# Binding a strand edge on a bacterial dTTP/UTP pyrophosphatase

An exposed protein strand poses a mixed chemical problem. Its backbone offers hydrogen bonds with strict geometry, while nearby side chains may be greasy, aromatic or charged. Our target, a bacterial dTTP/UTP pyrophosphatase, presents such a site: a valine-rich strand and a glycine-rich turn, flanked by a tryptophan and several arginines.

Target sequence: MGRLVLASSSPRRREILSLLGLDFEVIPPSVEEDAQGHPITVARVLSRKKALEVWKGNRDALVIGADTLVFVGNRTIGKPRDEEEAYEILSFLSGRWHRVVTAVSFVGMGVRVTLHDVARVRFRELSREEIYAYIDTGEPMDKAGAYGVQGFGATIVDRIDGNFYTVMGLPVVKVYGVLKNLSIL

Starting binder, a 69-residue minibinder: HELTEEEKQEIARQEVIAFLKERGIEAEIINDIVIVPKSEGFTAKQKAKTHEALLEKFPDYDVSWIINN

Backbone model:
């Protein structure tokens, strides 16, 4: 099998891809997040930009790029700039559903494939005291939507309708399907 | 007036197919992916060249393809 490269800075995506039992390299992309449009479209564009950018320096590889966005309607909910914004985000998401999209692009070995998956995530009702306690953990500050599903945020996410790994950052079932179809698995 | 994302993607797939056909390469659409099936005489070098030509021609199109050899 040729070289497999993950074009990502995300430790979570590295961890998820490792579940497949394949050897791969990790090469962080450097792309501008200047795409506009519906969050699903943005995620697809950015996943392709990341994969293409890394592939241009590694033309003998199959490169996997990905992008994850949290959104409600057409509004993307990014990383909080400070704790005040983290509070506003968590209060907004409290007791309601929101969506997470992860797009994945494969570039190289005669392939350019872009896929995405959408999951819906529901927070339980959060008191003001609970929101401040969560912010004090520091966990929200580097994450889209001001939460993560693996850490203390596991006590906040009441339900996921869809694929857990899509919420975590890589829809591994779809990645598996592509790699199997290409006879890499 | 504005095309849907699915309409844009279908137009892109047809443009990729047309580009390939002008170069003597037959392709089909399977599950929204443009597939170039294996064919006799289609070398790995031709596959790589075709792939790079598609990337150069359609860098910003939201279209998927797989070139088999």
């Amino acid at each position: 099998m040729g070289r497999l490269v993950l074009a990502s800075s995300s430790p979570r995506r590295r961890e998820i891809l490792s579940l497949l039992g394949l050897d791969f390299e990790v090469i962080p992309p450097s792309v501008e997040e200047d795409a506009q449009g519906h969050p699903i479209t943005v995620a697809r564009v950015l996943s392709r930009k990341k994969a293409l950018e890394v592939w241009k320096g590694n033309r003998d590889a199959l490169v996997i790029g990905a992008d994850t966005l949290v959104f409600v309607g057409n509004r993307t909910i990014g990383k909080p700039r400070d704790e005040e914004e983290a509070y506003e985000i968590l209060s907004f998401l409290s007791g309601r559903w929101h969506r997470v999209v992860t797009a994945v692009s494969f570039v190289g070995m005669g392939v350019r494939v872009t896929l995405h998956d959408v999951a819906r995530v529901r927070f339980r009702e959060l008191s003001r005291e609970e929101i401040y306690a969560y912010i004090d953990t520091g966990e929200p500050m580097d994450k889209a939507g001001a939460y993560g599903v693996q850490g203390f945020g596991a006590t906040i996410v009441d339900r996921i309708d869809g694929n857990f790994y899509t919420v975590m950052g890589l829809p591994v079932v779809k990645v598996y399907g592509v790699l199997k179809n290409l006879s890499i698995l | 007036h504005e095309l849907t994302e699915e309409e844009k993607q279908e137009i892109a797939r047809q443009e990729v197919i047309a580009f390939l056909k002008e170069r003597g390469i037959e392709a089909e659409i399977i599950n929204d992916i443009v597939i170039v099936p294996k064919s006799e005489g289609f070398t790995a070098k031709q596959k790589a060249k075709t792939h790079e030509a598609l990337l150069e021609k359609f860098p910003d199109y939201d279209v998927s393809w797989i070139i088999n050899n």

All structures and binding outcomes here are computed predictions, and none has been measured in an assay.

In the starting model, the binder's third strand pairs with the target backbone at Gly110 and Arg112, and binder Ile66 rests against target Val111, Val113 and Leu182. The binder's second helix lies across target Leu52 and Trp55. The loop joining that helix to the strand faces target Arg44, Arg48 and Arg112.

Each design applies mutations to the parent sequence, meaning the best binder so far, and is compared with it. Mutations always refer to the binder.

## The loop and the strand pairing

It would seem from the prediction that Asp62Asn leaves affinity for the target lower. In the parent, this loop aspartate forms salt bridges with target Arg44 and Arg48 and lies against Arg48. Asparagine keeps the packing and hydrogen-bonds to the same arginines, but has no charge. Elsewhere, binder Lys47 gains a hydrogen bond to the backbone of target Met109, while binder Pro59 loses its backbone bond to target Arg112. Since the shape hardly changes, the missing charge is the likely cause. We keep Asp62.

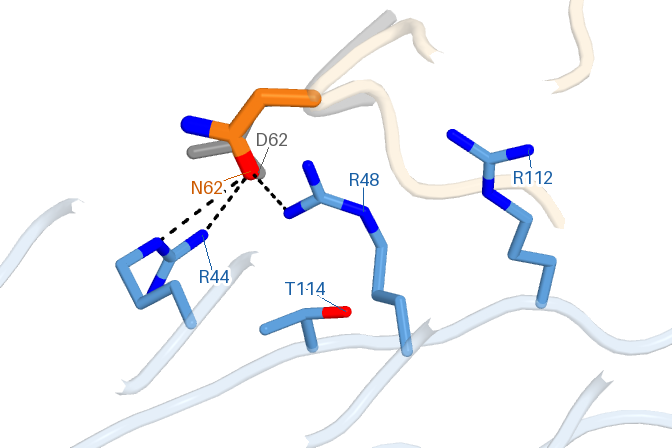
Asp62Asn beside target Arg44, Arg48, Arg112 and Thr114, with the old side chain gray, the new one orange and target residues blue. Throughout, dashed lines are the polar contacts of just the one model drawn; the discussion ignores those that don't recur across predictions.

Val63Phe with Ser64Trp is a large predicted loss for binding. In the parent, the backbone of Val63 hydrogen-bonds to target Arg112, while Ser64, on the third strand, touches target Val113 and bonds to the backbone of Thr114. With the aromatic replacements, the binder cannot be placed reliably. Crowding is plausible, though we cannot assign it to either mutation.

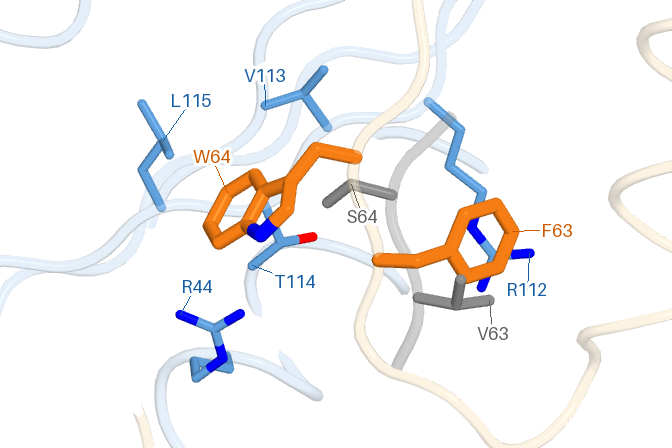
Val63Phe and Ser64Trp near target Arg44, Arg112, Val113 and Thr114.

The binder with His51Gln and Ile67Gly is predicted to be a much weaker hit than the parent sequence. His51 normally extends from the second helix onto target Trp55, Gly110 and Val111. Ile67 covers target Gly110 and pairs with it backbone to backbone. The mutant has no trustworthy bound arrangement. Losing a flat ring could cost packing, and glycine could loosen the strand, but these effects are not separated.

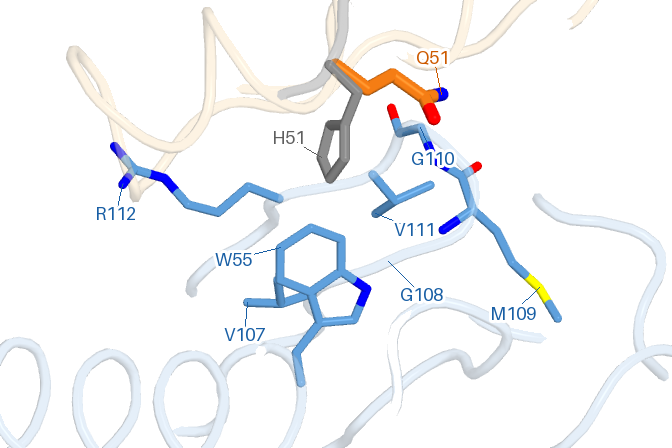
His51Gln, overlaid on the parent's pose, near target Trp55, Gly110 and Val111.

## The amino terminus and first helix

Glu2Pro leaves the binder's modelled hold on the target about as it was. Neither residue makes lasting contact from this terminal loop, so the target is presumably indifferent to the lost charge and stiffer backbone. The parent stays unchanged.

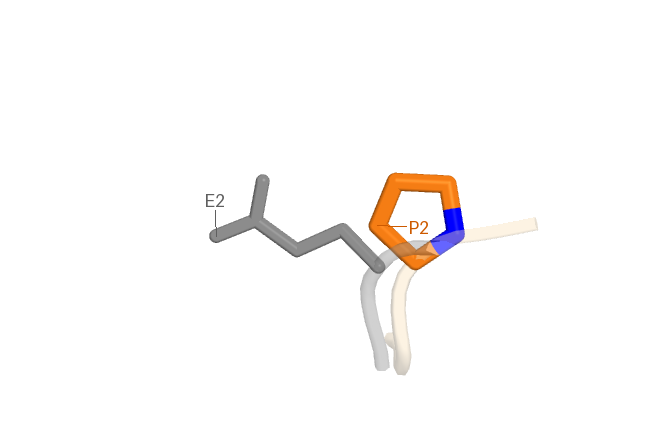
Glu2Pro, with no target residue close enough to be drawn.

It would seem that Glu5Ala leaves predicted affinity roughly where it was. The glutamate, in the first helix, only grazes target Thr41, and alanine makes no persistent contact. So marginal a touch apparently contributes little, and the mutation is not carried forward.

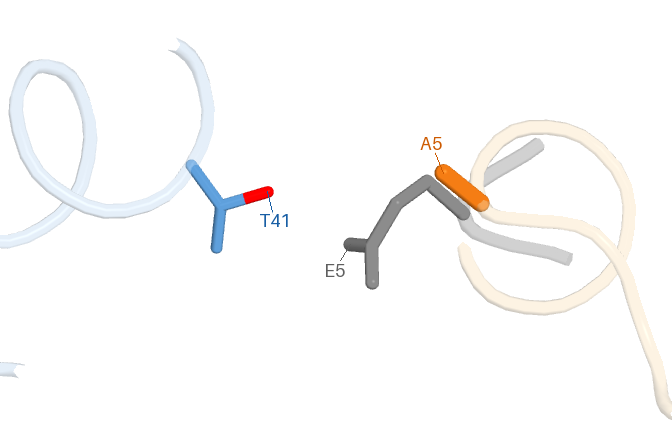
Glu5Ala beside target Thr41.

## The second helix and its neighbours

Leu55Asp with Asp62Phe is a large computed loss for binding. Leu55 normally nestles against target Leu52 and Trp55, whereas the new aspartate forms a salt bridge with target Arg112. Phe62 merely brushes target Arg44 and gives up the ionic pairing of Asp62.

The binder also shifts. Its Ile33 reaches target Val113 and its Tyr61 meets target Val45 and Arg48, but its His51 leaves target Val111 and its Glu52 leaves target Trp55 and Arg59. Both mutations look mismatched, with charge placed at a nonpolar patch and a nonpolar ring placed among charges. The new contacts apparently cannot compensate.

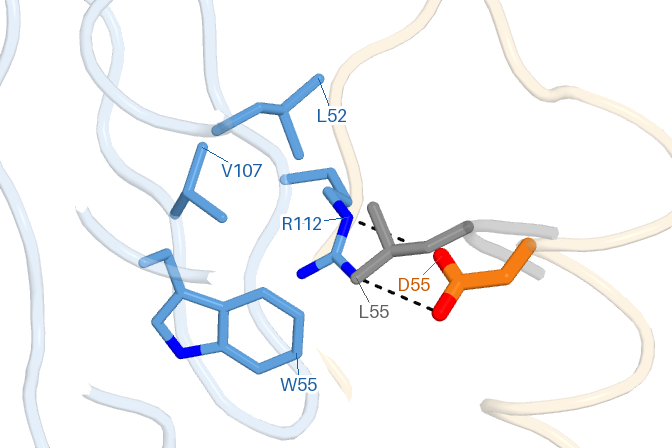
Leu55Asp among target Leu52, Trp55, Val107 and Arg112.

The binder with Lys47Met and Trp65Tyr is a weaker predicted hit than the parent sequence. Helical Lys47 touches target Gly110, and methionine extends that contact to Met109. On the strand, Tyr65 keeps the tryptophan's backbone pairing and packing with target Arg112, although binder Val63 loses its backbone bond to that arginine. A smaller ring might support Arg112 less well, but the contacts do not identify which mutation is responsible.

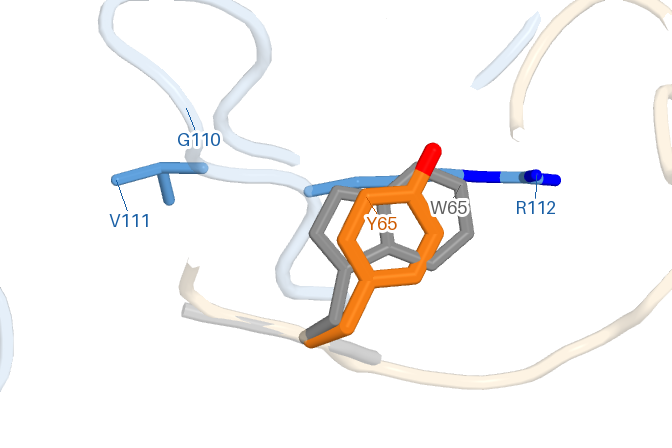
Trp65Tyr beside target Gly110, Val111 and Arg112.

Phe58Glu with Pro59Tyr leaves the predicted hold on the target looser. Both original loop residues hydrogen-bond to target Arg112 through their backbones, and neither replacement keeps a stable contact. Binder Tyr61 also loses its bond to Arg112, and binder Ile66 leaves target Leu182. In the helix, His51 gains target Gly108, while Leu55 trades target Leu52 for Val107 and Arg112. The original pair probably helps shape the loop, which shows how side chains can matter even when the contacts come from the backbone.

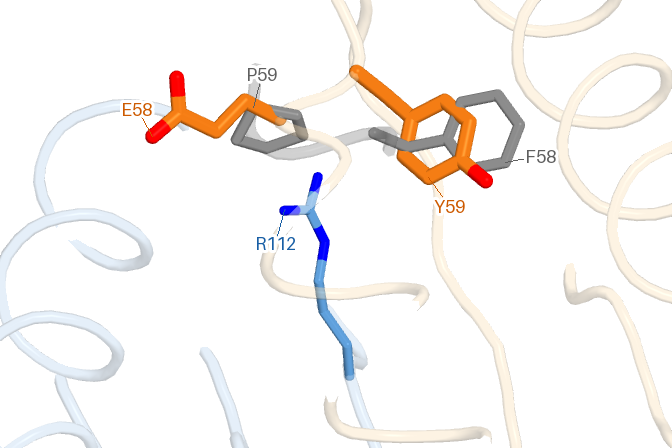
Phe58Glu and Pro59Tyr near target Arg112.

It would seem that Ile67Gln leaves modelled affinity far lower. Isoleucine covers target Gly110 at the end of the strand pairing, and with glutamine no dependable complex emerges. Glutamine could in principle make the same backbone bond, so we infer that this position needs a nonpolar side chain, perhaps to shield the pairing from water.

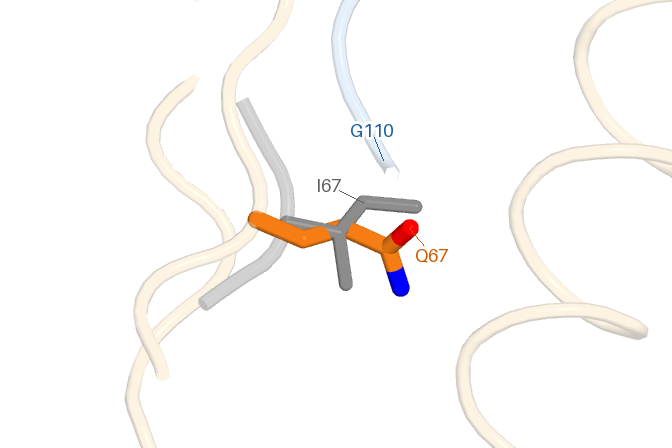
Ile67Gln beside target Gly110.

Glu52Asp with Leu55Phe is a predicted loss for binding. The shorter Asp52 keeps the salt bridge to target Arg59 but no longer lies against target Trp55. Phe55 contacts target Leu52 and Trp55 as leucine does, and binder Ile33 gains target Val113. Either the shortened acid or the bulkier ring could fit less well. The parent sequence is still the starting binder.

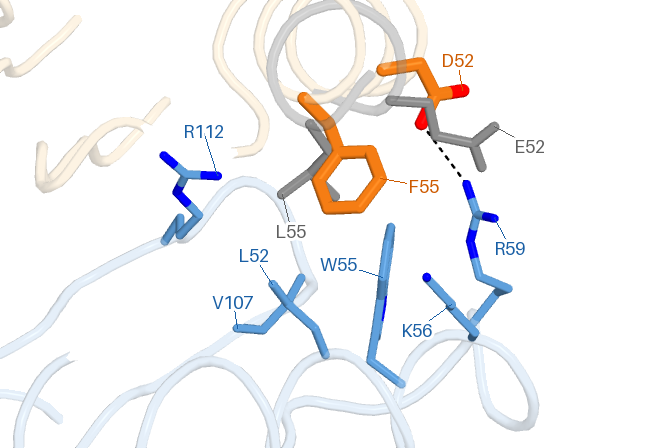
Glu52Asp and Leu55Phe near target Leu52, Trp55 and Arg59.

## Around target Arg112 and Gly110

The binder with Ser39Gln and Tyr61Asp is predicted to be a stronger hit than the parent sequence. Loop position 39 makes no sustained contact before or after. Asp61 keeps the tyrosine's backbone hydrogen bond to target Arg112, while binder Pro59 loses its own. These contacts do not explain the gain. Extra negative charge may suit the arginine-rich surface, but no new salt bridge appears and neither mutation is tested alone. Both enter the parent sequence.

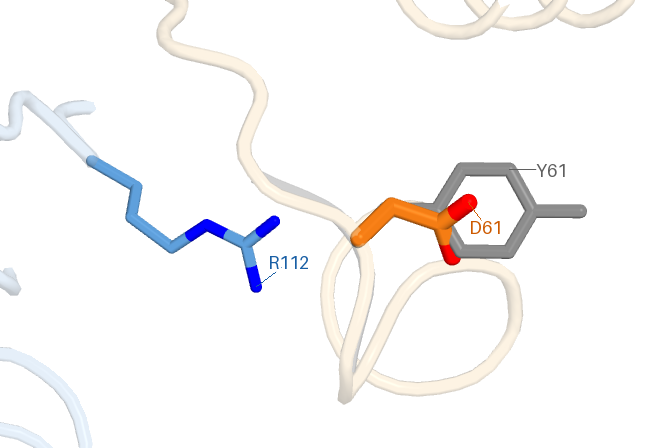
Tyr61Asp beside target Arg112.

Trp65Thr with Ile67Asn leaves the computed hold on the target much looser than that of the new parent. The original residues pair with and pack against target Arg112 and Gly110 respectively, and the mutant finds no convincing placement. Threonine removes a broad ring, while asparagine makes position 67 polar. This fits the result with glutamine there, so it tells us little about Trp65 alone.

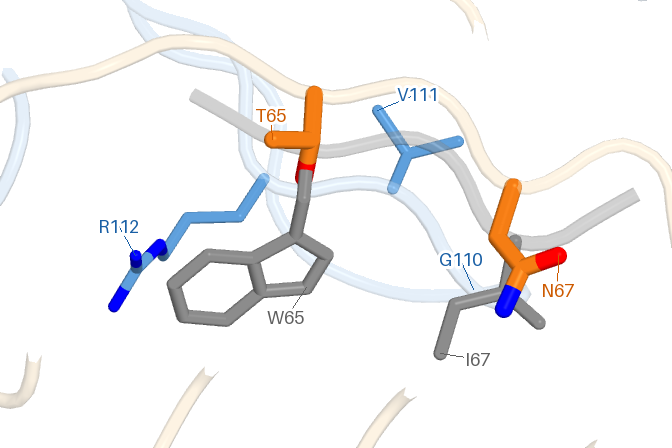
Trp65Thr and Ile67Asn near target Gly110, Val111 and Arg112.

It would seem that Ser64Asn leaves expected affinity about where it was. Like serine, asparagine touches target Val113 and hydrogen-bonds to the backbone of Thr114. Binder Leu55 additionally reaches target Val107. Either small polar residue appears adequate here, and Ser64 stays.

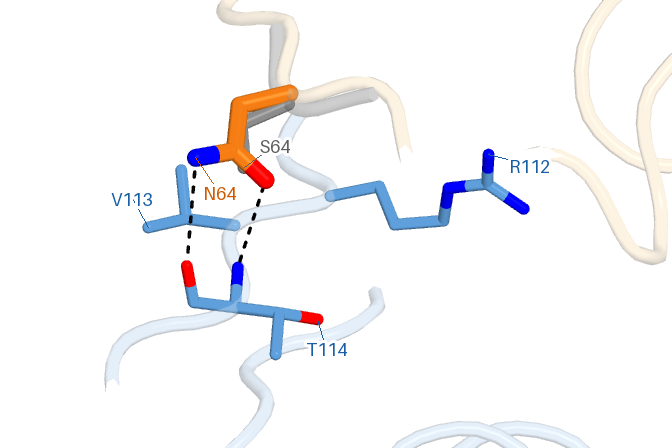
Ser64Asn near target Arg112, Val113 and Thr114.

Ile67Leu is a predicted gain for binding. Leucine preserves the backbone pairing and packing at target Gly110. Relative to the parent, binder Trp65 gains contact with target Val111, and contacts seen in the starting model return: binder Lys47 on target Gly110 and binder His51 on target Trp55. Leucine is similarly nonpolar but branches farther from the backbone, which may let its neighbours settle more closely. Leu67 joins the parent sequence.

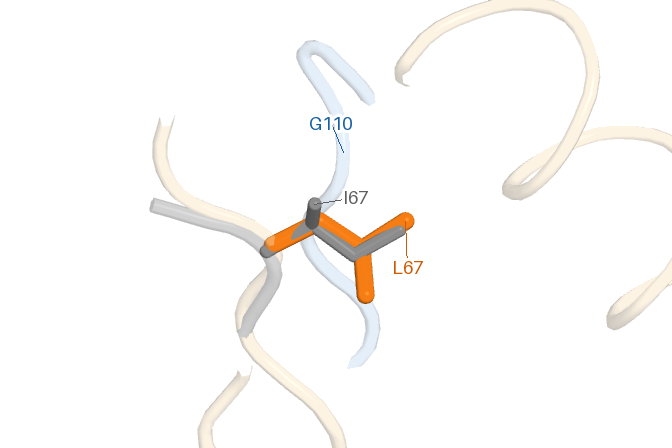
Ile67Leu beside target Gly110.

The binder with Val63Leu is a far weaker predicted hit than the parent sequence. The backbone hydrogen bond to target Arg112 survives, so the contacts offer no explanation. Valine's compact, beta-branched shape may suit the entry to the strand, an inference consistent with the earlier design containing Phe63. We keep Val63.

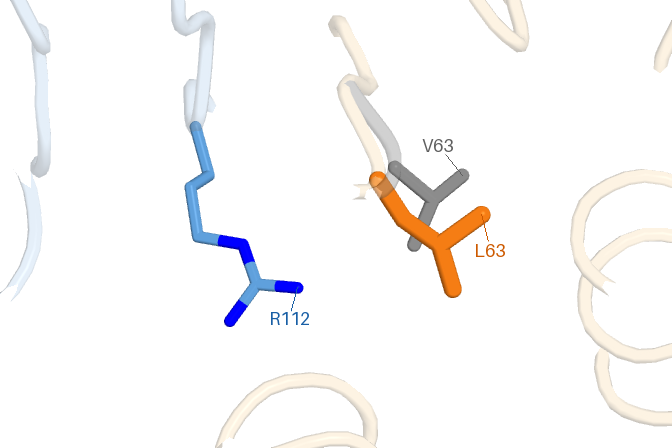
Val63Leu beside target Arg112.

## The interface as a whole

The best design carries Ser39Gln, Tyr61Asp and Ile67Leu. It is predicted to bind far better than the starting binder, and its interface is modelled with confidence.

Final sequence: HELTEEEKQEIARQEVIAFLKERGIEAEIINDIVIVPKQEGFTAKQKAKTHEALLEKFPDDDVSWILNN

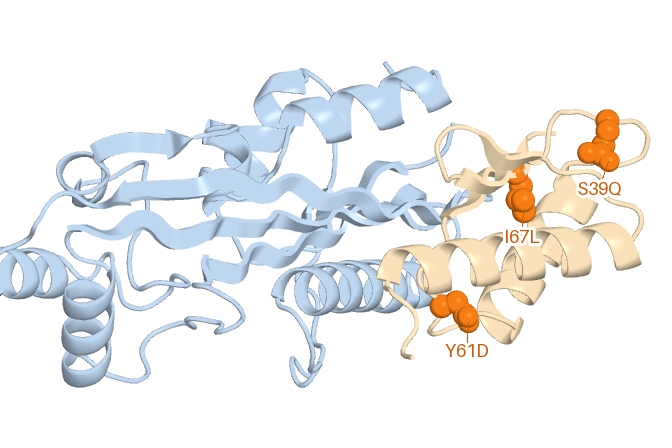
The final complex, with the target pale blue, the binder pale orange and side chains that differ from the start shown as orange spheres.

The predictions favor a binder strand paired with target Gly110 and Arg112. Binder position 67 should be nonpolar, with leucine preferred to isoleucine, and position 63 does best as valine. Position 64 accepts serine or asparagine for bonding to the backbone of target Thr114. Trp65 and Ile66 supply packing along the target strand, although neither is tested alone.

In the binder's loop, the predictions favor a negative charge at position 62, facing target Arg44 and Arg48. They also favor keeping Phe58 and Pro59 as a pair, and adding Asp61 together with Gln39. On the binder's helix, the best model retains His51, Glu52 and Leu55 around target Trp55, with Glu52 also reaching target Arg59, though this evidence comes from paired mutations.

The changes to avoid are polar residues or glycine at position 67, larger side chains at position 63 and loss of the charge at position 62. A mutation that looks conservative, or that adds a contact, does not by itself promise better predicted binding.